# A minibinder against thiamine biosynthesis protein ThiS

The target is thiamine biosynthesis protein ThiS from Chloroflexota.

Target sequence: MKISEVEMDLMSVFVNGKKIELVSGVSLLEYLESNDLMNQTAFAVALNQEIIQRDNYGLKILAEGDRVEIVKAIGGG

Starting binder sequence: SEAEEAAELAKLSAEQLQIMMRIIEKHIAGQKKKGDSKDIRRTIRNFQKKYKVLQGHLVAAKKREAAAAQ

Predicted structure:
Amino acid sequence: MKISEVEMDLMSVFVNGKKIELVSGVSLLEYLESNDLMNQTAFAVALNQEIIQRDNYGLKILAEGDRVEIVKAIGGG
Amino acid sequence: SEAEEAAELAKLSAEQLQIMMRIIEKHIAGQKKKGDSKDIRRTIRNFQKKYKVLQGHLVAAKKREAAAAQ
Repeated sequence: MKISEVEMDLMSVFVNGKKIELVSGVSLLEYLESNDLMNQTAFAVALNQEIIQRDNYGLKILAEGDRVEIVKAIGGG
Repeated sequence: SEAEEAAELAKLSAEQLQIMMRIIEKHIAGQKKKGDSKDIRRTIRNFQKKYKVLQGHLVAAKKREAAAAQ
């Protein structure tokens, strides 16, 4: 058994308007952790225009065509 | 960096900037519902600062898009 063969399907989601491909079944929390967002900056996250509270990130499983908007506080020019 | 963030924001369409601004509005409203504390006030202020930055980018994006659509 190979770990890489357990989850091979990809899906497309949009993050801040840019299409990206992710492994099917990844949660919003897993995505945010993979992009090092949970440790660095205060931010707001919406999934399909609904604000998702931090405690609920792990409950949201991303699906084909989902739209994620991530807006960081501080650091504007 | 600030320069890198400004460059990224300058590439966004007016539509994407408006989406981000609406998300900030919703987030601030949600923060106000949580109560009133130093941490809540600081979060609101920092998002209000981001909102003002996005307003400037939105004006520029609308001008750019109007010129392209002539």

Every structure and outcome described here is a model's prediction, not an experimental measurement.

## The core over the target's strands

Q: The starting binder is the first parent, meaning the best design so far. What verdict would you give its Glu2Lys, Ile23Phe mutant?

A: Unfavourable; predicted binding drops sharply. In the parent, Ile23 on helix 2 rests against target Ala46, Glu69 and Val71, while Glu2 makes no lasting contact. The mutant cannot be placed reliably on the target. A phenyl ring may be too bulky here, though the two edits are not separated.

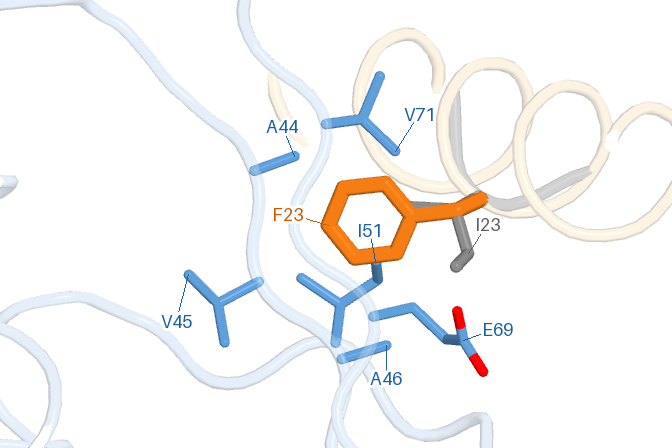
Ile23Phe is overlaid on the parent's pose, with the old side chain gray, the new one orange and target residues, including Ala46, Glu69 and Val71, blue. Dashes in these pictures mark polar contacts in a single prediction; the text follows the consensus of the predictions, so the two can differ.

Q: How does Phe47Ile look for binding?

A: Poor; modelled binding deteriorates greatly. The parent's Phe47, on helix 3, lies against target Phe43, Ala44 and Ala73, and no dependable pose remains after the edit. Isoleucine is also hydrophobic, so the ring's size and flat shape probably matter.

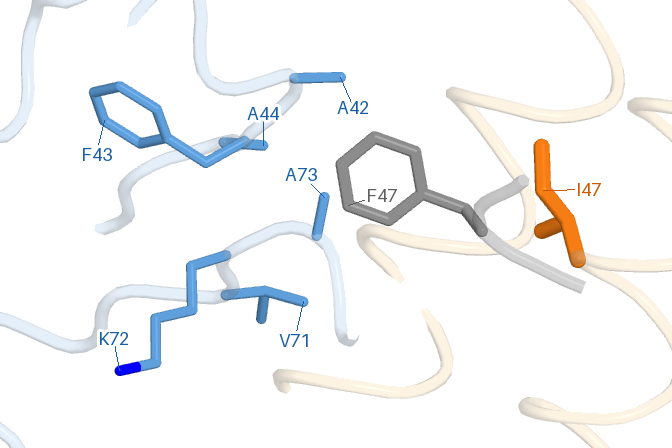
Phe47Ile is shown beside target Phe43, Ala44 and Ala73.

Q: Tell me if His27Asn with Phe47Thr compromises binding.

A: Yes, predicted binding is badly compromised. Both of these binder rings touch target Ala44 in the parent, and with small polar replacements the pose becomes uncertain. Lost nonpolar packing is a plausible cause, but the share due to His27Asn is unknown.

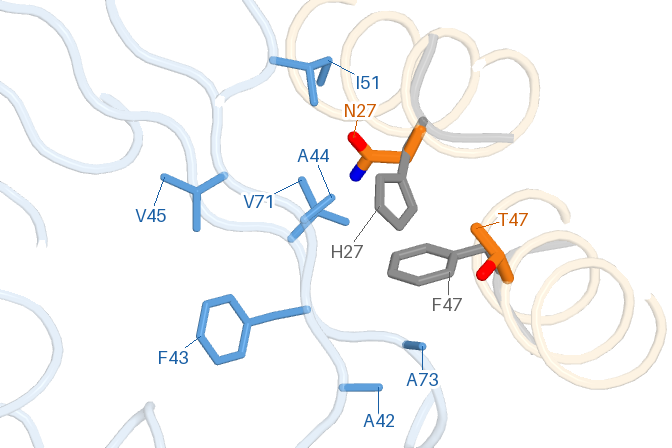
Phe47Thr and His27Asn are overlaid on the parent's pose near target Phe43, Ala44 and Ile51.

Q: Is it correct to say that the Ile23Gly mutant outperforms the parent?

A: No, it is predicted to underperform by a wide margin. Glycine removes the side chain that covers target Ala46, Glu69 and Val71, and no convincing complex forms. The edit probably leaves a gap at the interface, and glycine's flexibility may also loosen helix 2.

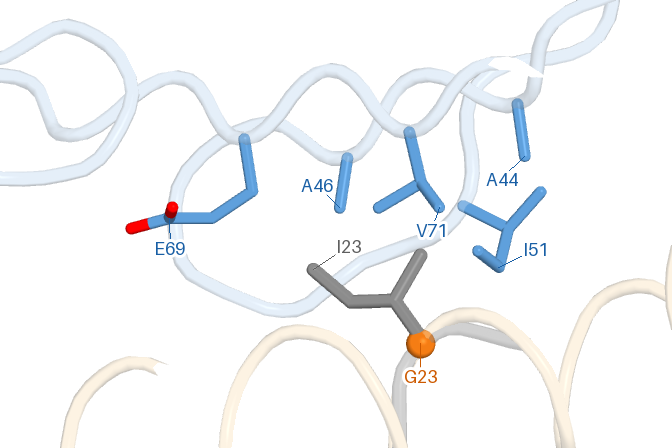
Ile23Gly is overlaid on the parent's pose beside target Ala46, Glu69 and Val71.

Q: Describe the change in predicted affinity resulting from Lys50Val.

A: Predicted affinity falls steeply. The parent's Lys50, on helix 3, lies along target Val71 and Lys72 and hydrogen bonds to the latter's backbone. The mutant has no reliable placement, perhaps because valine is short and its side chain cannot donate a hydrogen bond.

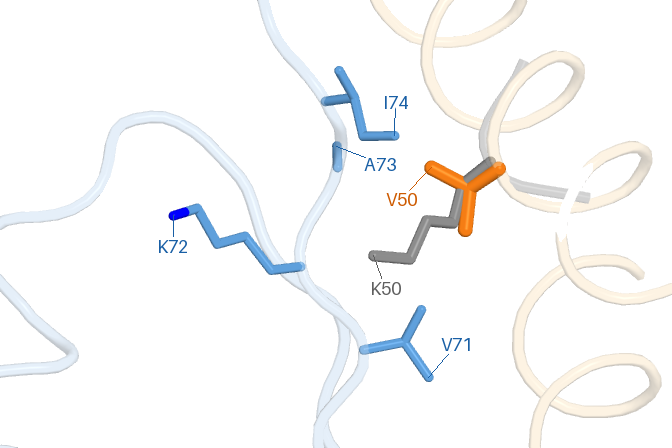
Lys50Val is shown with target Val71, Lys72 and Ile74.

Q: What is your verdict on Met20Ser with Ile23Arg?

A: Unfavourable; computed binding goes far down. Binder Met20 and Ile23 both cover target Val71, and without them the binder finds no clear pose. Shrinking one side chain and charging the other likely spoils this nonpolar contact, though either edit could dominate.

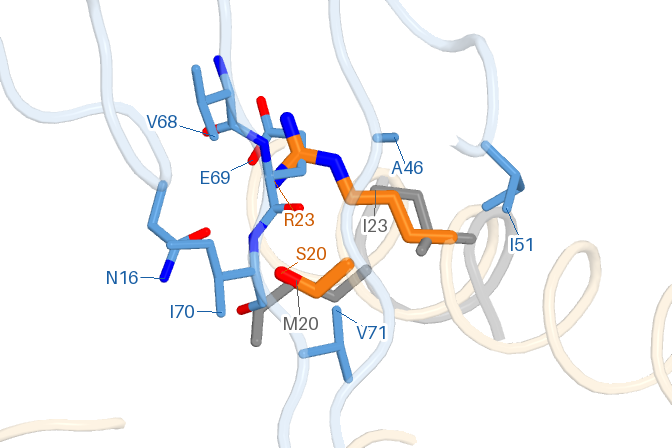
Ile23Arg and Met20Ser are overlaid on the parent's pose near target Asn16, Ala46, Glu69 and Val71.

## Around target Glu69 and the periphery

Q: How do Glu2Gln and Ile19Asn look together?

A: Poor; predicted binding is much weaker. Binder position 2 makes no steady contact before or after. Ile19, on helix 2, leans on target Glu69, whereas Asn19 only grazes it and the binder sits differently. Lost packing at position 19 is the likelier cause, although it is not isolated.

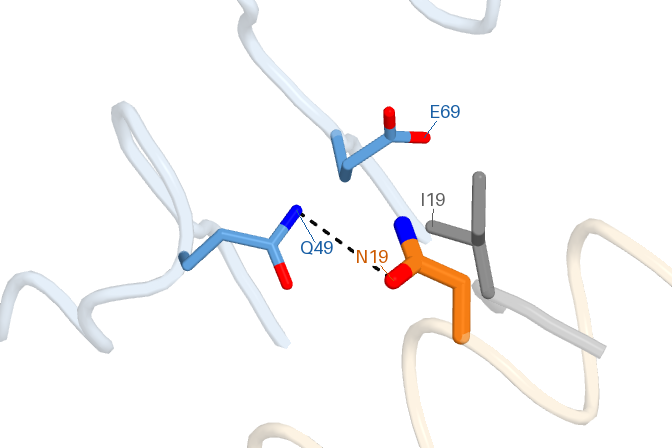
Ile19Asn is shown near target Gln49 and Glu69.

Q: Does Glu5Ile with Lys34Ser compromise binding?

A: Yes, modelled binding suffers severely. In this parent, Glu5 on helix 1 has no stable partner, and Lys34 on helix 2 just brushes target Gln53. The mutant adopts another pose, with Ile5 against target Met8 and Leu10 and Ser34 making no lasting contact. New hydrophobic contacts need not mean a better interface.

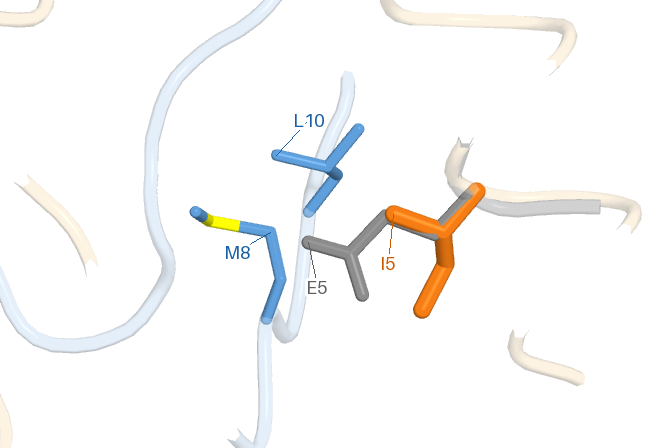
Glu5Ile is shown near target Met8 and Leu10, with the old binder laid onto the new pose.

Q: Would you say that Ile19Arg with Ile23Val outperforms the parent?

A: No, its predicted binding is far worse. Both parent isoleucines touch target Glu69, and Ile23 also meets target Ala46 and Val71. The mutant gives no trustworthy pose, so its contacts cannot show whether one edit or the combination is responsible.

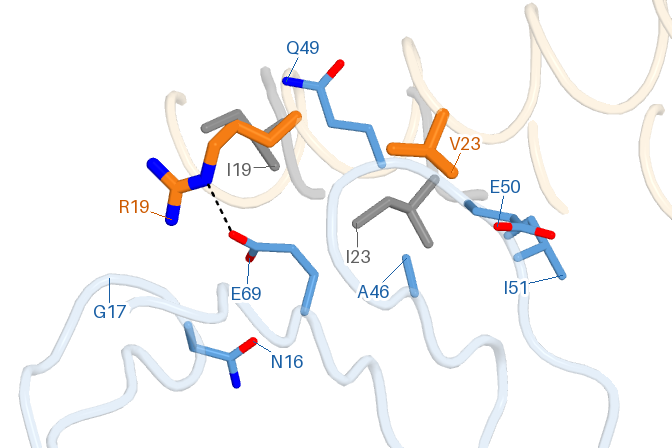
Ile23Val and Ile19Arg are shown with target Ala46, Gln49 and Glu69.

## Helix 3 along target Val71 to Ile74

Q: What happens to predicted affinity with Glu2Gln and Phe47Trp?

A: Predicted affinity falls a long way. Binder position 2 still has no steady partner. Trp47 keeps target Phe43 and Ala73, adds Ala42, Val71 and Lys72, and loses Ala44, while binder Met20 gains target Asn16. The larger ring may seat less well despite touching more residues, but the contacts alone do not explain the drop.

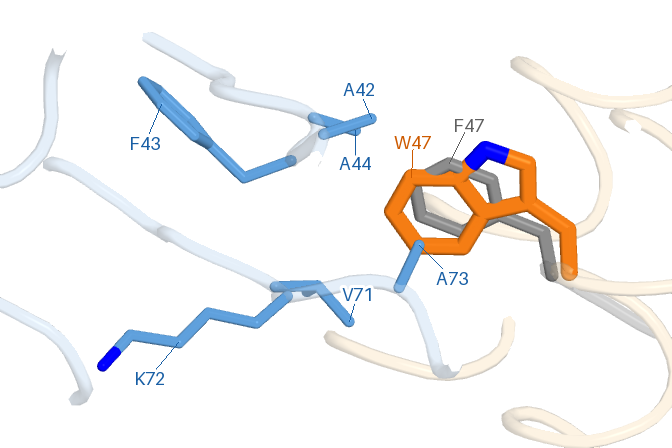
Phe47Trp is shown among target Ala42, Phe43, Ala44, Val71, Lys72 and Ala73.

Q: What verdict would you give Lys50Gln?

A: Favourable; predicted binding goes up, and this mutant becomes the parent. Gln50 gives up lysine's contact with target Val71 and its hydrogen bond to the target Lys72 backbone, resting instead against Lys72 and Ile74. Binder Asn46 gains a hydrogen bond to the target Ile74 backbone. Glutamine may help by staying long and polar while removing a positive charge beside the target's lysine.

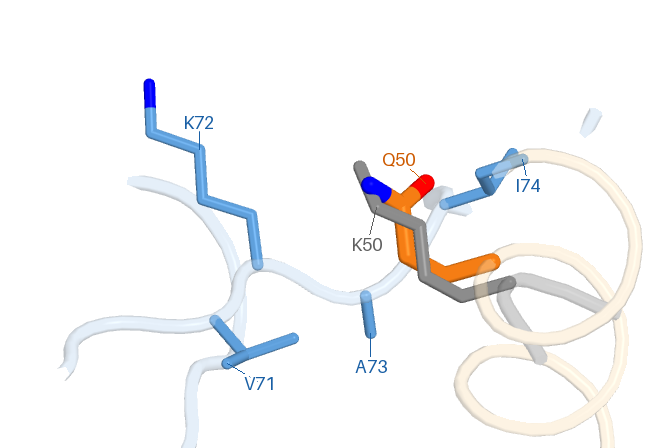
Lys50Gln is shown with target Val71, Lys72 and Ile74.

Q: How does Lys26Ala with Phe47Leu look for binding?

A: Poor; computed binding deteriorates heavily. The parent's Lys26, on helix 2, hydrogen bonds to the backbone of target Gln49 and touches target Ile51. Alanine lacks that reach, leucine lacks the ring that meets target Phe43, Ala44 and Ala73, and the pose is left unresolved. Either loss could account for this.

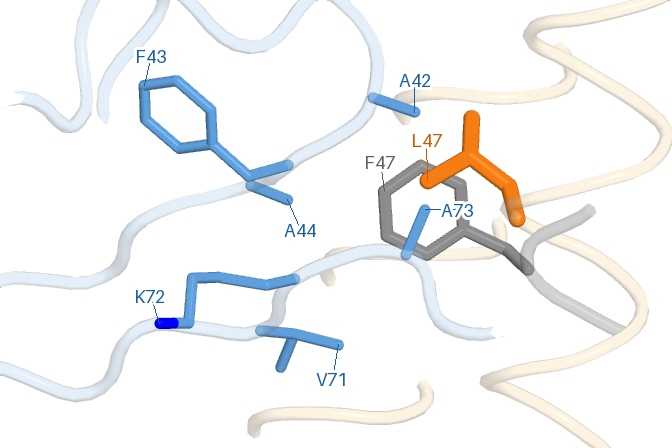
Phe47Leu is shown beside target Phe43, Ala44 and Ala73.

Q: Tell me if Met20Gln with Gln50Lys compromises binding.

A: Yes, binding is predicted to be much weaker. The edits put a polar amide where Met20 covers target Val71 and restore the less favoured lysine beside target Lys72. No reliable pose results. Since the starting binder docks with Lys50, losing methionine probably contributes.

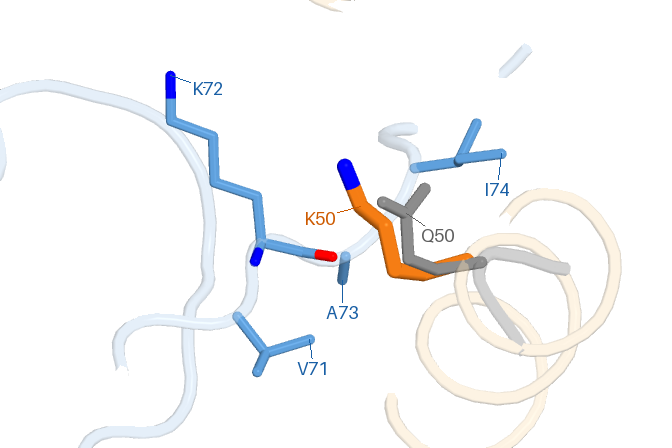
Gln50Lys is overlaid on the parent's pose near target Lys72 and Ile74.

## Helix 2 and the target's Asn16 loop

Q: Is it correct to say that Gln16Thr with Ile23Val outperforms the parent?

A: Yes, it is predicted to bind better, and both edits carry forward. Gln16 touches target Asn16 and hydrogen bonds to target Glu69; Thr16 loses that bond but meets target Asn16 and Gly17. Val23 keeps all of isoleucine's partners. Binder Ile19 also gains target Gln49, and binder Met20 gains target Asn16. Smaller side chains may let helix 2 settle closer, though neither edit can be credited alone.

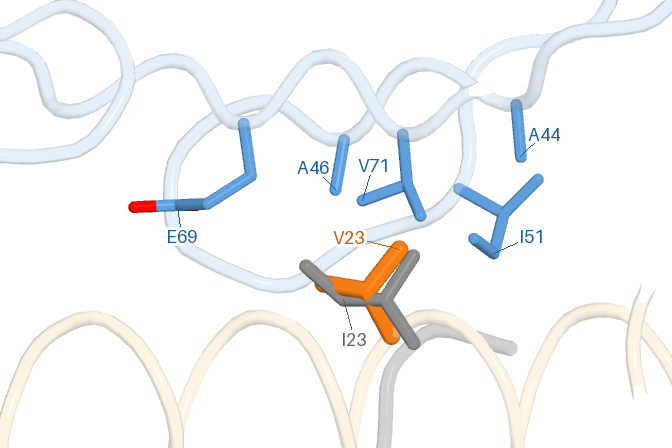
Ile23Val is shown beside target Ala46, Glu69 and Val71.

Q: Describe the change in predicted affinity from Thr16Trp with Lys49Val.

A: Predicted affinity falls sharply. The parent's Thr16 sits against target Asn16 and Gly17, and its Lys49, on helix 3, touches target Ile74. The mutant has no well-defined pose. Tryptophan may crowd the loop, valine may fall short of its partner, or both.

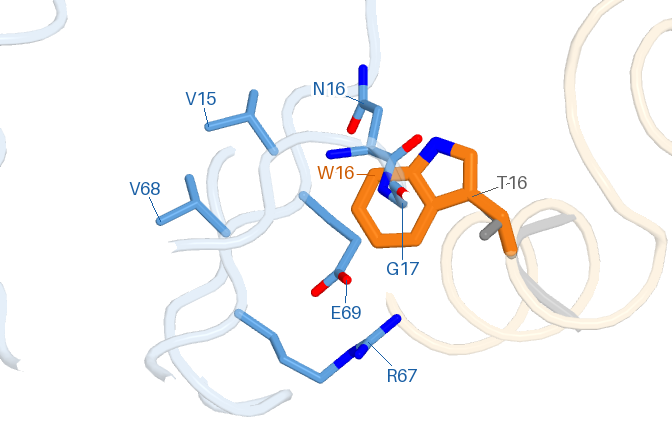
Thr16Trp is overlaid on the parent's pose near target Asn16, Gly17 and Glu69.

## The rim of the interface

Q: What is your verdict on Glu5Thr with Thr43Asp?

A: Neutral; predicted binding is about flat, and the parent stays. In this parent Glu5 forms a salt bridge with target Lys72, which Thr5 loses, while binder Gln50 gains a hydrogen bond to that lysine's backbone. Position 43, on helix 3, has no steady contact either way. The salt bridge seems either minor or compensated.

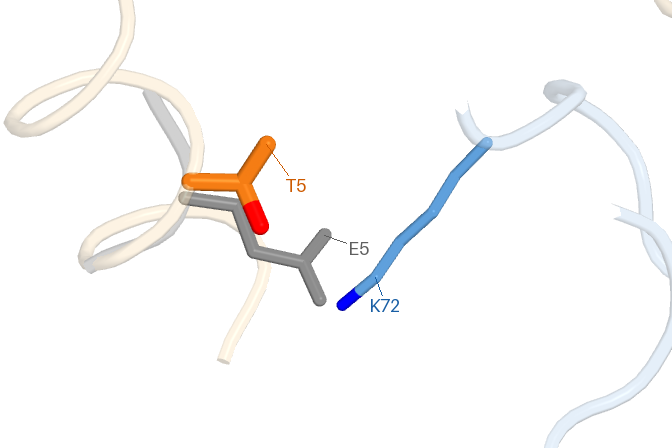
Glu5Thr is shown with target Lys72.

Q: How does Asn46Leu look for binding?

A: Unremarkable, with modelled binding essentially unchanged, so the edit is not kept. Asn46 touches target Ile74 and Gly75 and shares a backbone hydrogen bond with Ile74, whereas Leu46 only skims target Ala73 and Gly75. Binder Lys49, Gln50 and Val53 also lose target Ile74. Gains elsewhere may offset this: binder Phe47 reaches target Val71, and Gln50 hydrogen bonds to the target Lys72 backbone.

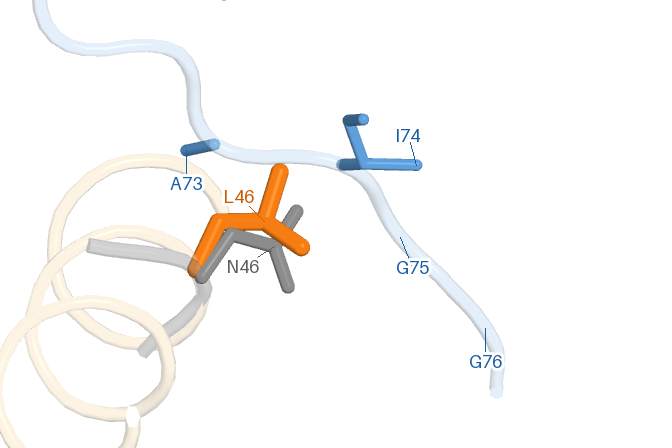
Asn46Leu is shown beside target Ala73, Ile74, Gly75 and Gly76.

Q: Does Ile19Arg with Ile28Val compromise binding?

A: It doesn't; it strengthens predicted binding, and this mutant becomes the parent. Ile19 touches target Gln49 and Glu69, whereas Arg19 forms a salt bridge with Glu69 and lies against target Arg67 despite their like charges. Binder Gln50 gains a hydrogen bond to the target Lys72 backbone. Position 28, on helix 2, has no steady contact in either form, so the salt bridge is a plausible but unisolated cause.

Arg19 and Val23 together fare far worse in the starting binder. Here they are accompanied by Thr16, Val28 and Gln50, so their value appears to depend on the surrounding sequence.

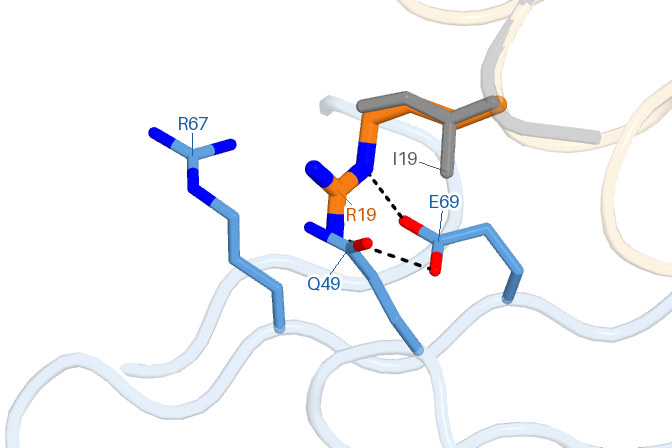
Ile19Arg is shown with target Gln49, Arg67 and Glu69.

Q: Would you say that Leu12Met with His27Phe outperforms the parent?

A: No, predicted performance is on par, and the parent is retained. Binder position 12, in a loop, only brushes target Asn16 with either side chain. Phe27 keeps histidine's contact with target Ala44 and adds target Ile51, without evident benefit. Either ring seems acceptable at this spot on helix 2.

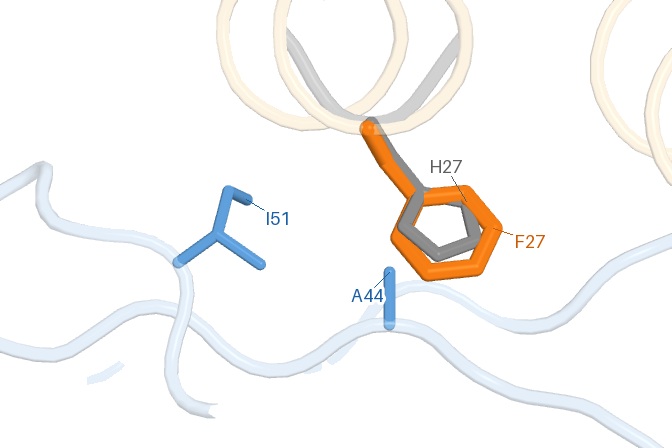
His27Phe is shown beside target Ala44 and Ile51.

## What the ThiS surface wants

The best design carries Gln16Thr, Ile19Arg, Ile23Val, Ile28Val and Lys50Gln. It is predicted to bind far better than the starting binder, and its interface is modelled with confidence.

Final binder sequence: SEAEEAAELAKLSAETLQRMMRVIEKHVAGQKKKGDSKDIRRTIRNFQKQYKVLQGHLVAAKKREAAAAQ

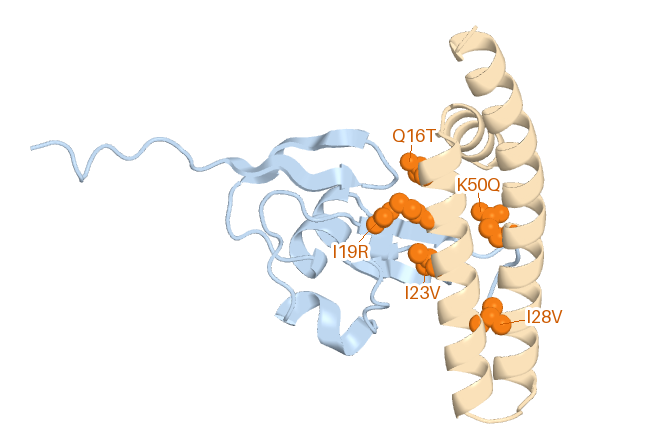
The final complex is shown with the target pale blue, the binder pale orange and the side chains that differ from the start as orange spheres.

The predictions favour a closely fitted nonpolar core over the target's strands. Binder Phe47 covers target Phe43, Ala44 and Ala73, and every mutant that replaces it fares far worse. Binder position 23 suits valine or isoleucine against target Ala46, Glu69 and Val71, with binder Met20 and Ile24 also covering that valine. A histidine or phenylalanine ring at position 27 meets target Ala44, and binder Lys26 reaches the target Gln49 backbone.

Around the core, the predictions favour glutamine at binder position 50 beside target Lys72 and Ile74, a compact threonine at 16 against the target's Asn16 loop and, in that setting, arginine at 19 facing target Glu69. The last two are supported only alongside other edits. Binder positions 12, 43 and 46 tolerate the replacements tried.

The predictions disfavour glycine at 23, isoleucine at 47 and valine at 50. Paired edits also argue, less directly, against bulk or charge at 23, polar side chains at 20, asparagine at 19 and tryptophan at 16 or 47.